A surface that mixes hydrocarbon with charge poses a chemical dilemma: burying nonpolar side chains is favorable, but stripping water from their charged neighbors is costly. The site on this ankyrin repeat protein from Strongyloidea was such a surface, with leucine, methionine and tyrosine lying near lysine and arginine.

The target sequence was: MIGLSSLQDHRLRTPSHCAAAKGQMRMLKLLKQYNASFEIQNYRGDLPVHEAVQTGSKGKSSCLDARIVLSDSIADVVEWLLALQPSSINAASHEGRTCLHLAAAQGNLEMVILLCTKGCFVNPLMLYKGNLYTPLDVARRKDHQVVVDYLSTKHEAKRAEEIPEEEREKNRMSFEEQLVQGGVPPSQKAEHTMGLT

The starting design, a helical minibinder of 76 residues, was: DDDDEDEEEEAYLEELEDDVEVYLAVLAIALDKAGEEGVAERLYRRFRRARERGDEDELRAIRAEALKELEKLMDQ

Predicted structure:
């Protein structure tokens, strides 16, 4: 057998990413039973749990066969993945995007509550098009007022401008370094590595 | 009108191919650990041919067979 257990597609997705994105709980449990990894990052730095959160409620199940999906909730998949690897709750993509950023972007209050109740960092920074954003910033920009209210009142969430400049710059430098190393061809991202004109 | 039906057919076919690919990947992992690699290899060769031809009936047949093998593993 040609070691298919570690196979990654052109987006560097593993079977765990695919099963997570489709909400396939039984397939995830089989993958765990046979020691497949849930810690491999795709080309954007996403773990399987990030893809599950990205799917949200509208991707509850994209599997055509209900026998594969035992759970009706993507939230159950996310909880299962977090229980399997608790450190993933704060794991970030190459640009610093966490599960909380993703849930905030979707306006998915149920997922935001789940993550916050599990003790995620409330004010992680992500880099997007040259700017830094907290989950509160993302929810505000997407006009998800219910999520904004929850984060603001229940968790004292902060906007990026409320984060000390030293911390913001440290994060920016870290994310820019990860983007160079994250499997994006250097020629396509050469603006970060080009010498002086 | 025909464009709408084509888009729905293409979306269905793509989702079907995605299901088969996930099922076979999981099956390959499980059967490789169990030393029964031949089943996954045969199904994967069939899958590649079916995908190249857009053979929806064959894709559904492969999915059903892969699911049957997965159900055996789930019962263990």
């Amino acid at each position: 057998m040609i070691g298919l257990s570690s196979l990654q597609d052109h987006r560097l997705r593993t079977p765990s990413h695919c099963a997570a994105a489709k909400g396939q709980m039984r397939m995830l449990k089989l993958l765990k039973q046979y020691n497949a990894s849930f810690e491999i990052q795709n080309y954007r730095g996403d773990l399987p749990v990030h893809e599950a959160v990205q799917t949200g409620s509208k991707g509850k199940s994209s599997c055509l066969d209900a026998r594969i999906v035992l759970s009706d909730s993507i939230a159950d998949v996310v909880e299962w993945l977090l229980a399997l690897q608790p450190s993933s709750i704060n794991a970030a993509s190459h640009e610093g995007r966490t599960c909380l950023h993703l849930a905030a972007a979707q306006g998915n209050l149920e997922m935001v509550i789940l993550l916050c109740t599990k003790g995620c960092f409330v004010n992680p920074l992500m880099l997007y098009k040259g700017n830094l954003y907290t989950p509160l910033d993302v929810a505000r920009r997407k006009d998800h007022q219910v999520v904004v209210d929850y984060l603001s009142t229940k968790h004292e969430a902060k906007r990026a401008e409320e984060i000390p400049e030293e911390e913001r710059e440290k994060n920016r430098m870290s994310f820019e370094e990860q983007l160079v190393q994250g499997g994006v061809p250097p020629s396509q991202k050469a603006e970060h590595t080009m010498g002086l004109t | 009108d025909d464009d709408d039906e084509d888009e729905e057919e293409e979306a269905y076919l793509e989702e079907l191919e995605d299901d088969v690919e996930v099922y076979l990947a999981v099956l390959a992992i499980a059967l490789d650990k169990a030393g029964e690699e031949g089943v996954a290899e045969r199904l994967y060769r069939r899958f590649r041919r079916a995908r190249e031809r857009g053979d929806e009936d064959e894709l559904r047949a492969i999915r059903a067979e892969a699911l049957k093998e997965l159900e055996k593993l789930m019962d263990q």

All structures were computed, and changes in binding were judged from a prediction model's rating of each interface, not measured. Each mutant was compared with the parent sequence, meaning the best design up to that point. Mutations always refer to the binder.

The first mutant combined E37D, R63Y and E71S, and it ranked lower than the starting design. Originally, binder E37 in helix 2 lay against target M1, while in helix 3 R63 grazed target L64 and E71 formed a salt bridge with target R67. The mutant could not be placed reliably on the target, so its contacts offered no explanation.

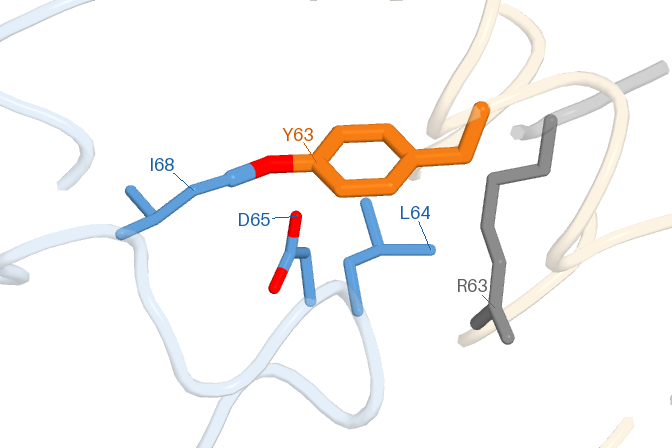
R63Y is shown near target L64, D65 and I68, with the old side chain gray, the new one orange and target residues blue. The close-ups each come from a single predicted structure, whose polar contacts are dashed; the text follows the consensus of the predictions, so the two can differ.

Predicted binding was improved by A30V, A34K and Y44E together. In helix 1, valine at position 30 kept alanine's contact with target Y34 and also reached target L30, while the new K34 settled against Y34. In helix 2, E44 gained packing and a backbone hydrogen bond with target L196. The binder shifted, and its Y12 and E15 left target L64. Better coverage of the tyrosine ring may have helped, although no single mutation could be credited. This mutant became the parent sequence.

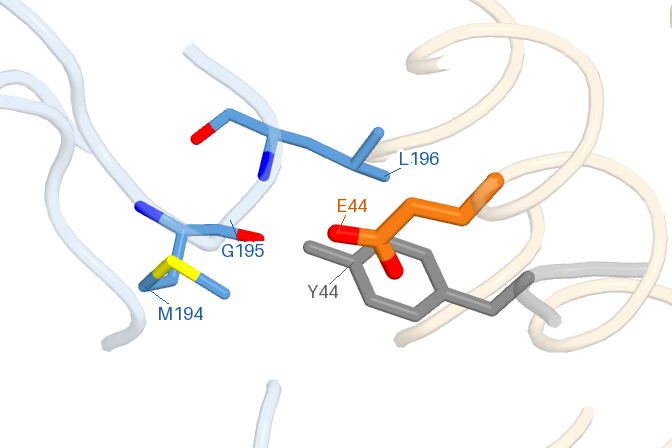
Y44E is shown beside target M194, G195 and L196.

I29L, in helix 1, was superior by the score and was also carried forward. Isoleucine had touched target L4, S5 and P15, whereas leucine kept P15 and reached L31 and A36. The two side chains are isomers, so the gain probably came from shape: branching farther from the backbone may have suited this nonpolar patch.

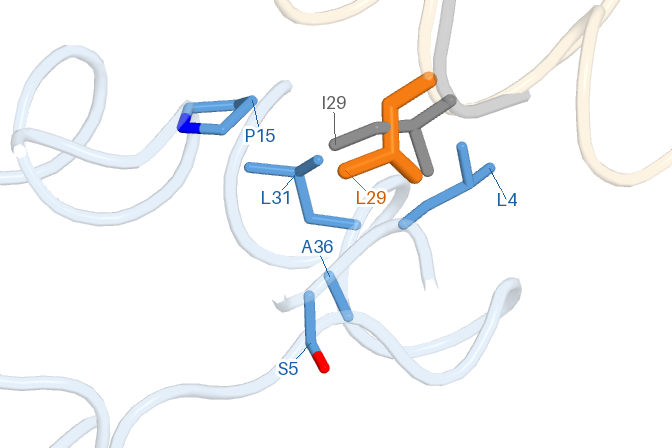
I29L is shown among target L4, S5, P15, L31 and A36.

E9D left predicted binding essentially unchanged. Although the binder shifted, neither acid made a lasting target contact from this early part of helix 1, and the parent sequence was retained.

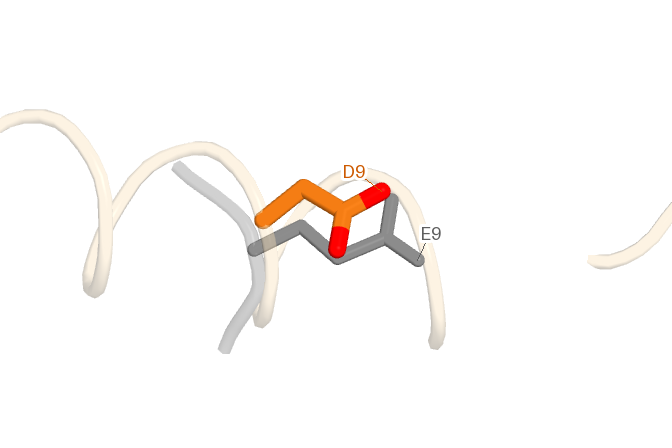
E9D is shown with the old binder laid onto the new pose and no target residue close enough to draw.

D19L was expected to enhance affinity greatly. Aspartate at this helix 1 position had formed a salt bridge with target K22, and leucine instead rested against target Q24 and I68. As the binder moved, its E15 took up a salt bridge with K22, Y12 met target I68, and V22 reached target A19. The likely benefit was that nonpolar surface became covered while the lysine still had an acidic partner. L19 joined the parent sequence.

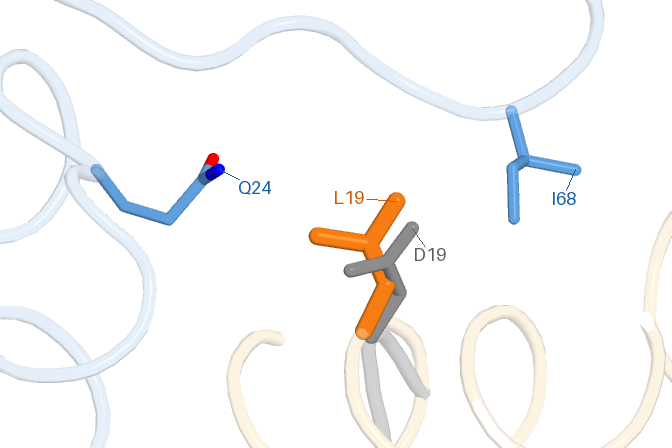
D19L is shown with target Q24 and I68, the old binder laid onto the new pose.

The combination of E15D, L24Q and E71A ranked far lower and was discarded. Binder E15 had paired with target K22 and touched I68, but the shorter aspartate hydrogen-bonded to target S61 instead. Alanine at position 71 removed a salt bridge, by then made with target R26, while position 24 had no persistent contact in either form. The shifted binder gained interactions with target D65 but lost packing through its Y12 and L70. The broken ion pairs were plausible causes, though their effects were not separated.

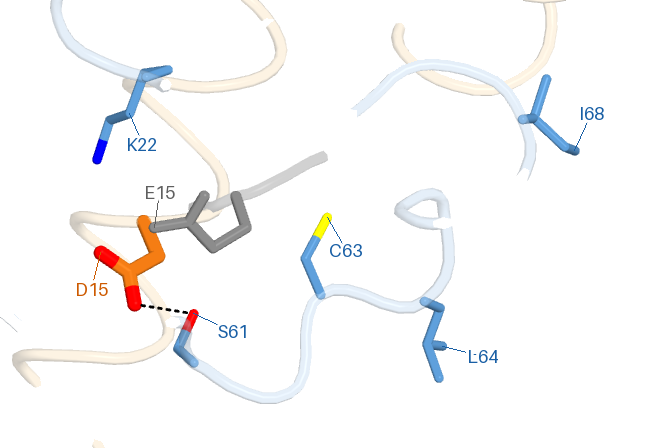
E15D is shown with target K22, S61, C63, L64 and I68.

L70M was predicted to destabilize the complex severely. From helix 3, both side chains contacted target M27 and L30, so the local contacts did not explain the result. Elsewhere, binder D18 and V22 lost hold of target K22, while the backbone of L73 gained a hydrogen bond to target Q33. Branched leucine, which was kept, may have seated the binder better than flexible methionine.

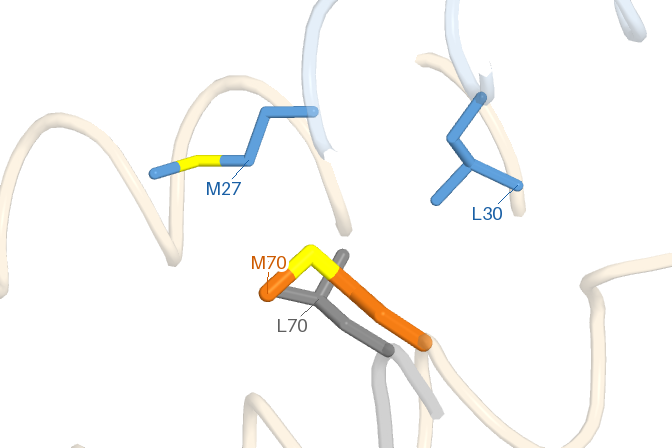
L70M is shown against target M27 and L30.

With A25F, the ranking hardly moved. Alanine in helix 1 had touched only target P15, whereas phenylalanine also spread over I2, L7, Q8, R13, T14 and C18. The cost of accommodating a ring among partly polar neighbors may have offset the extra packing, and alanine stayed.

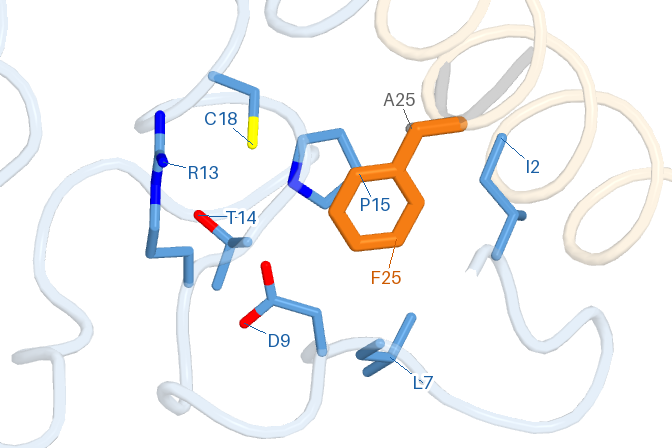
A25F is shown among target I2, L7, R13, T14, P15 and C18.

E44A was neither superior nor inferior by the score, and was not adopted. By this stage the helix 2 glutamate only brushed target G3, and alanine made no regular contact. The acid therefore seemed to contribute little in this parent sequence.

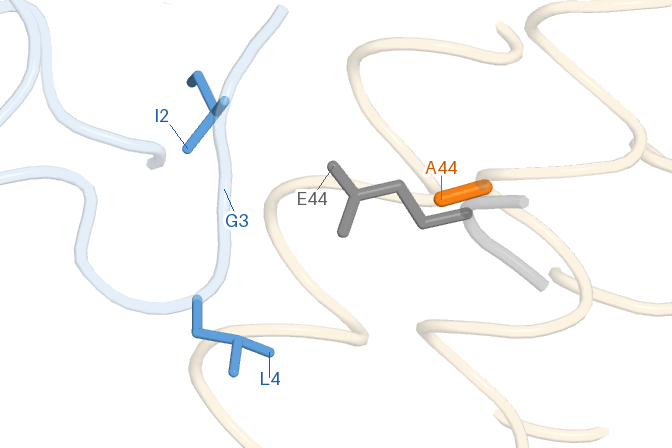
E44A is shown near target I2, G3 and L4.

E21Y reduced predicted binding. The helix 1 glutamate had no settled partner on the target, while tyrosine lay against target L7 and C18. These added contacts did not account for the decline, although removing negative charge near a basic surface might have contributed. Glutamate was retained.

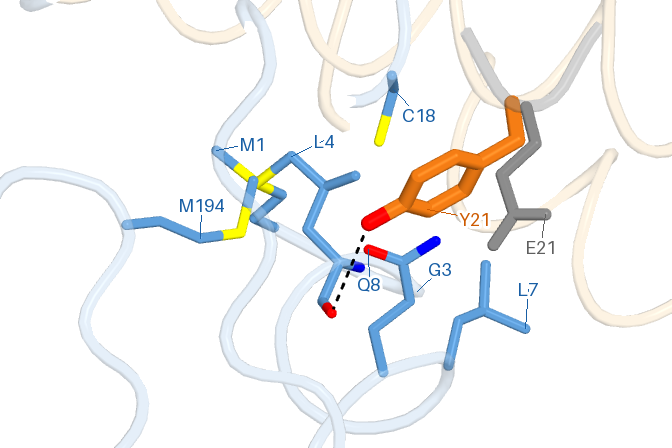
E21Y is shown with nearby target residues, including L4, L7, Q8 and C18.

L29P was expected to reduce affinity sharply and was rejected. Proline kept leucine's contact with target P15 but exchanged A36 for S5. The binder shifted, losing the salt bridge from its E15 to target K22, along with packing against target A19 and L30. Because proline lacks the amide hydrogen needed within a helix, distortion of helix 1 was a likely cause.

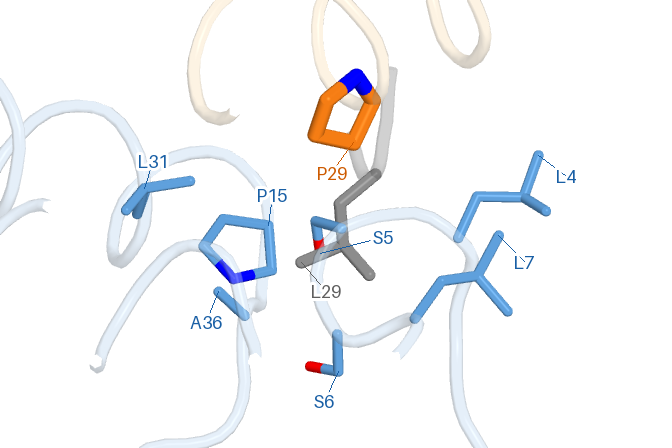
L29P is shown with target residues including S5, P15, L31 and A36.

The K34N mutant was inferior by the score. Binder K34 had lain against target Y34, and the shorter asparagine lost that contact. Lysine's long methylene chain and terminal charge can both interact favorably with an aromatic ring, which suggested why it fared better. It remained in the parent sequence.

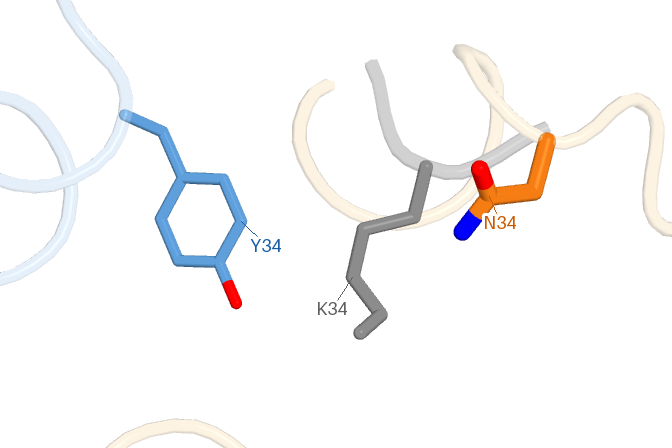
Binder mutation K34N is shown beside target Y34.

Predicted binding was about the same after A11L, which was not kept. Leucine in helix 1 just reached target L64, where alanine had made no firm contact, and binder L29 lost touch with target A36. Such glancing contact probably buried little surface.

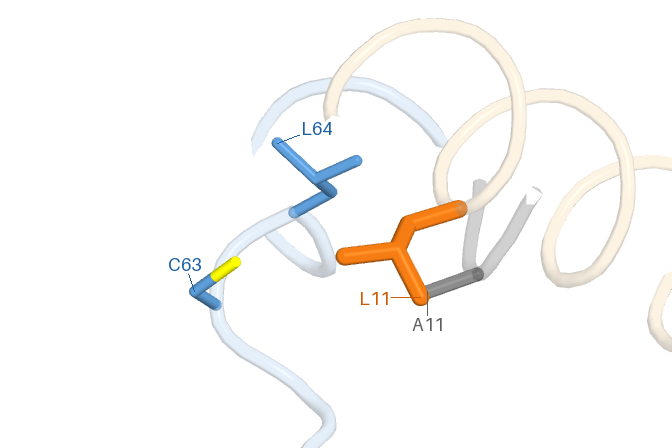
A11L is shown near target C63 and L64.

A mutant carrying L29F, E41R and L67D ranked roughly level with the parent sequence and did not replace it. Phenylalanine added target L31 and Y34 to leucine's contacts, while position 41 in helix 2 stayed clear of the target. In helix 3, D67 turned a marginal contact with target R26 into a salt bridge, but binder Y23 lost target M27. Gains and losses may have cancelled, or each may have been small.

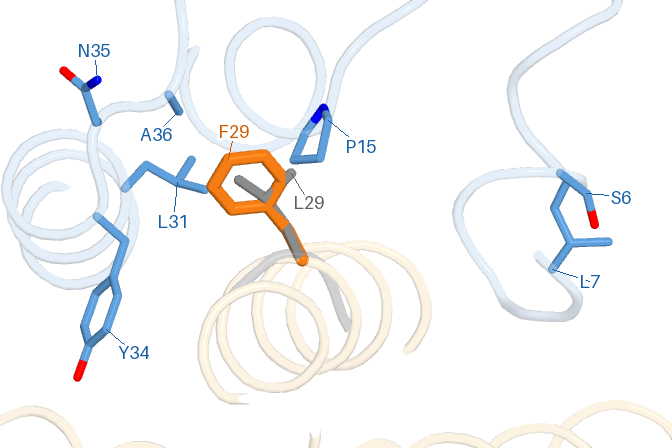
L29F is shown with target residues including P15, L31, Y34 and A36.

Together, V30A, E44Y and E71Q were predicted to destabilize the complex strongly, and the parent sequence stood. Alanine at position 30 kept target Y34 but no longer reached target L30, which also lost binder L70. Neutral Q71 only skimmed target R26 where glutamate had formed a salt bridge, and Y44 gained contact with target L4. Poorer packing and the missing ion pair were both reasonable explanations, but neither was isolated.

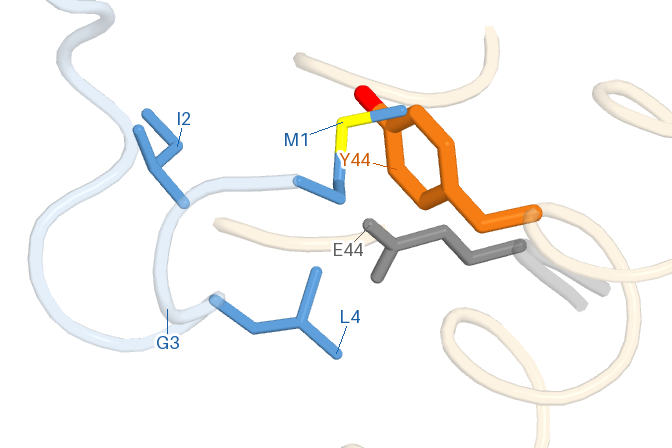
E44Y is shown with target M1, I2, G3 and L4.

L24I had no appreciable effect on expected affinity and was set aside. Neither isomer engaged the target consistently from this helix 1 position, and the accompanying loss of contact between binder L29 and target A36 appeared to be tolerated.

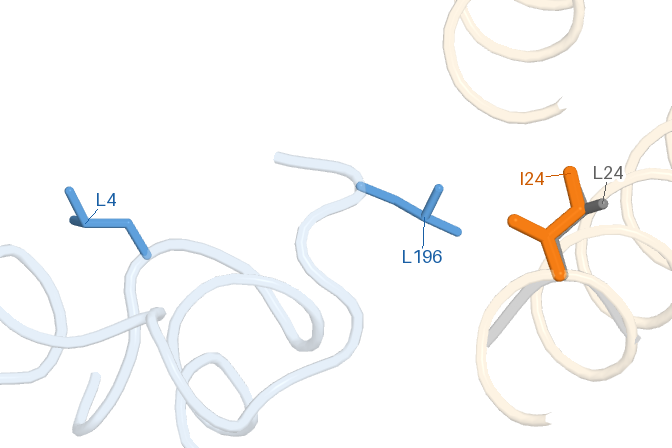
L24I is shown with target L4 and L196.

The best design overall carried D19L, I29L, A30V, A34K and Y44E. It ranked far higher than the start, and its interface was predicted with confidence.

Its sequence was: DDDDEDEEEEAYLEELEDLVEVYLAVLALVLDKKGEEGVAERLERRFRRARERGDEDELRAIRAEALKELEKLMDQ

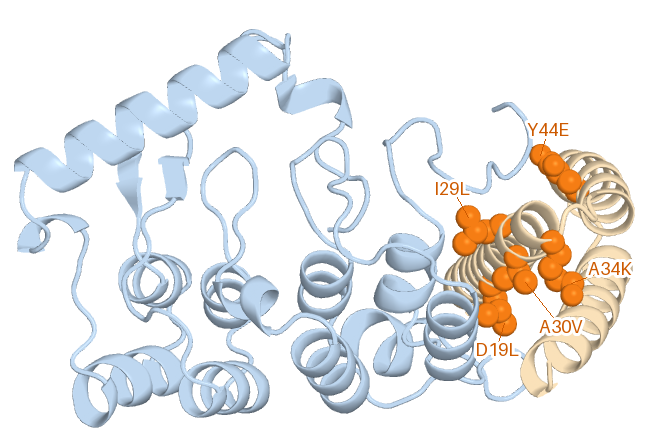
The whole final complex is shown with the target pale blue, the binder pale orange and side chains that differ from the start as orange spheres.

The predictions favored an unbroken helix 1 with a nonpolar face. Leucine was the best supported choice at binder position 19, against target Q24 and I68, and at position 29, against target P15 and A36. Binder V22, Y23 and V26 filled the stretch between them, while V30 and the long side chains of K33 and K34 covered target Y34. From helix 3, leucine at position 70 was strongly preferred to methionine against target M27 and L30.

Around this core, the favored design paired binder E15 and D18 with target K22, and binder E71 with target R26, although E15 and E71 were changed only in combinations and D18 was never varied. The predictions argued against proline at position 29, asparagine at 34, tyrosine at 21 and, less certainly, shortening or neutralizing the bridging glutamates. Extra bulk at positions 11 and 25 brought no predicted gain, so well-fitted aliphatic side chains flanked by paired charges appeared to matter more than added contact alone.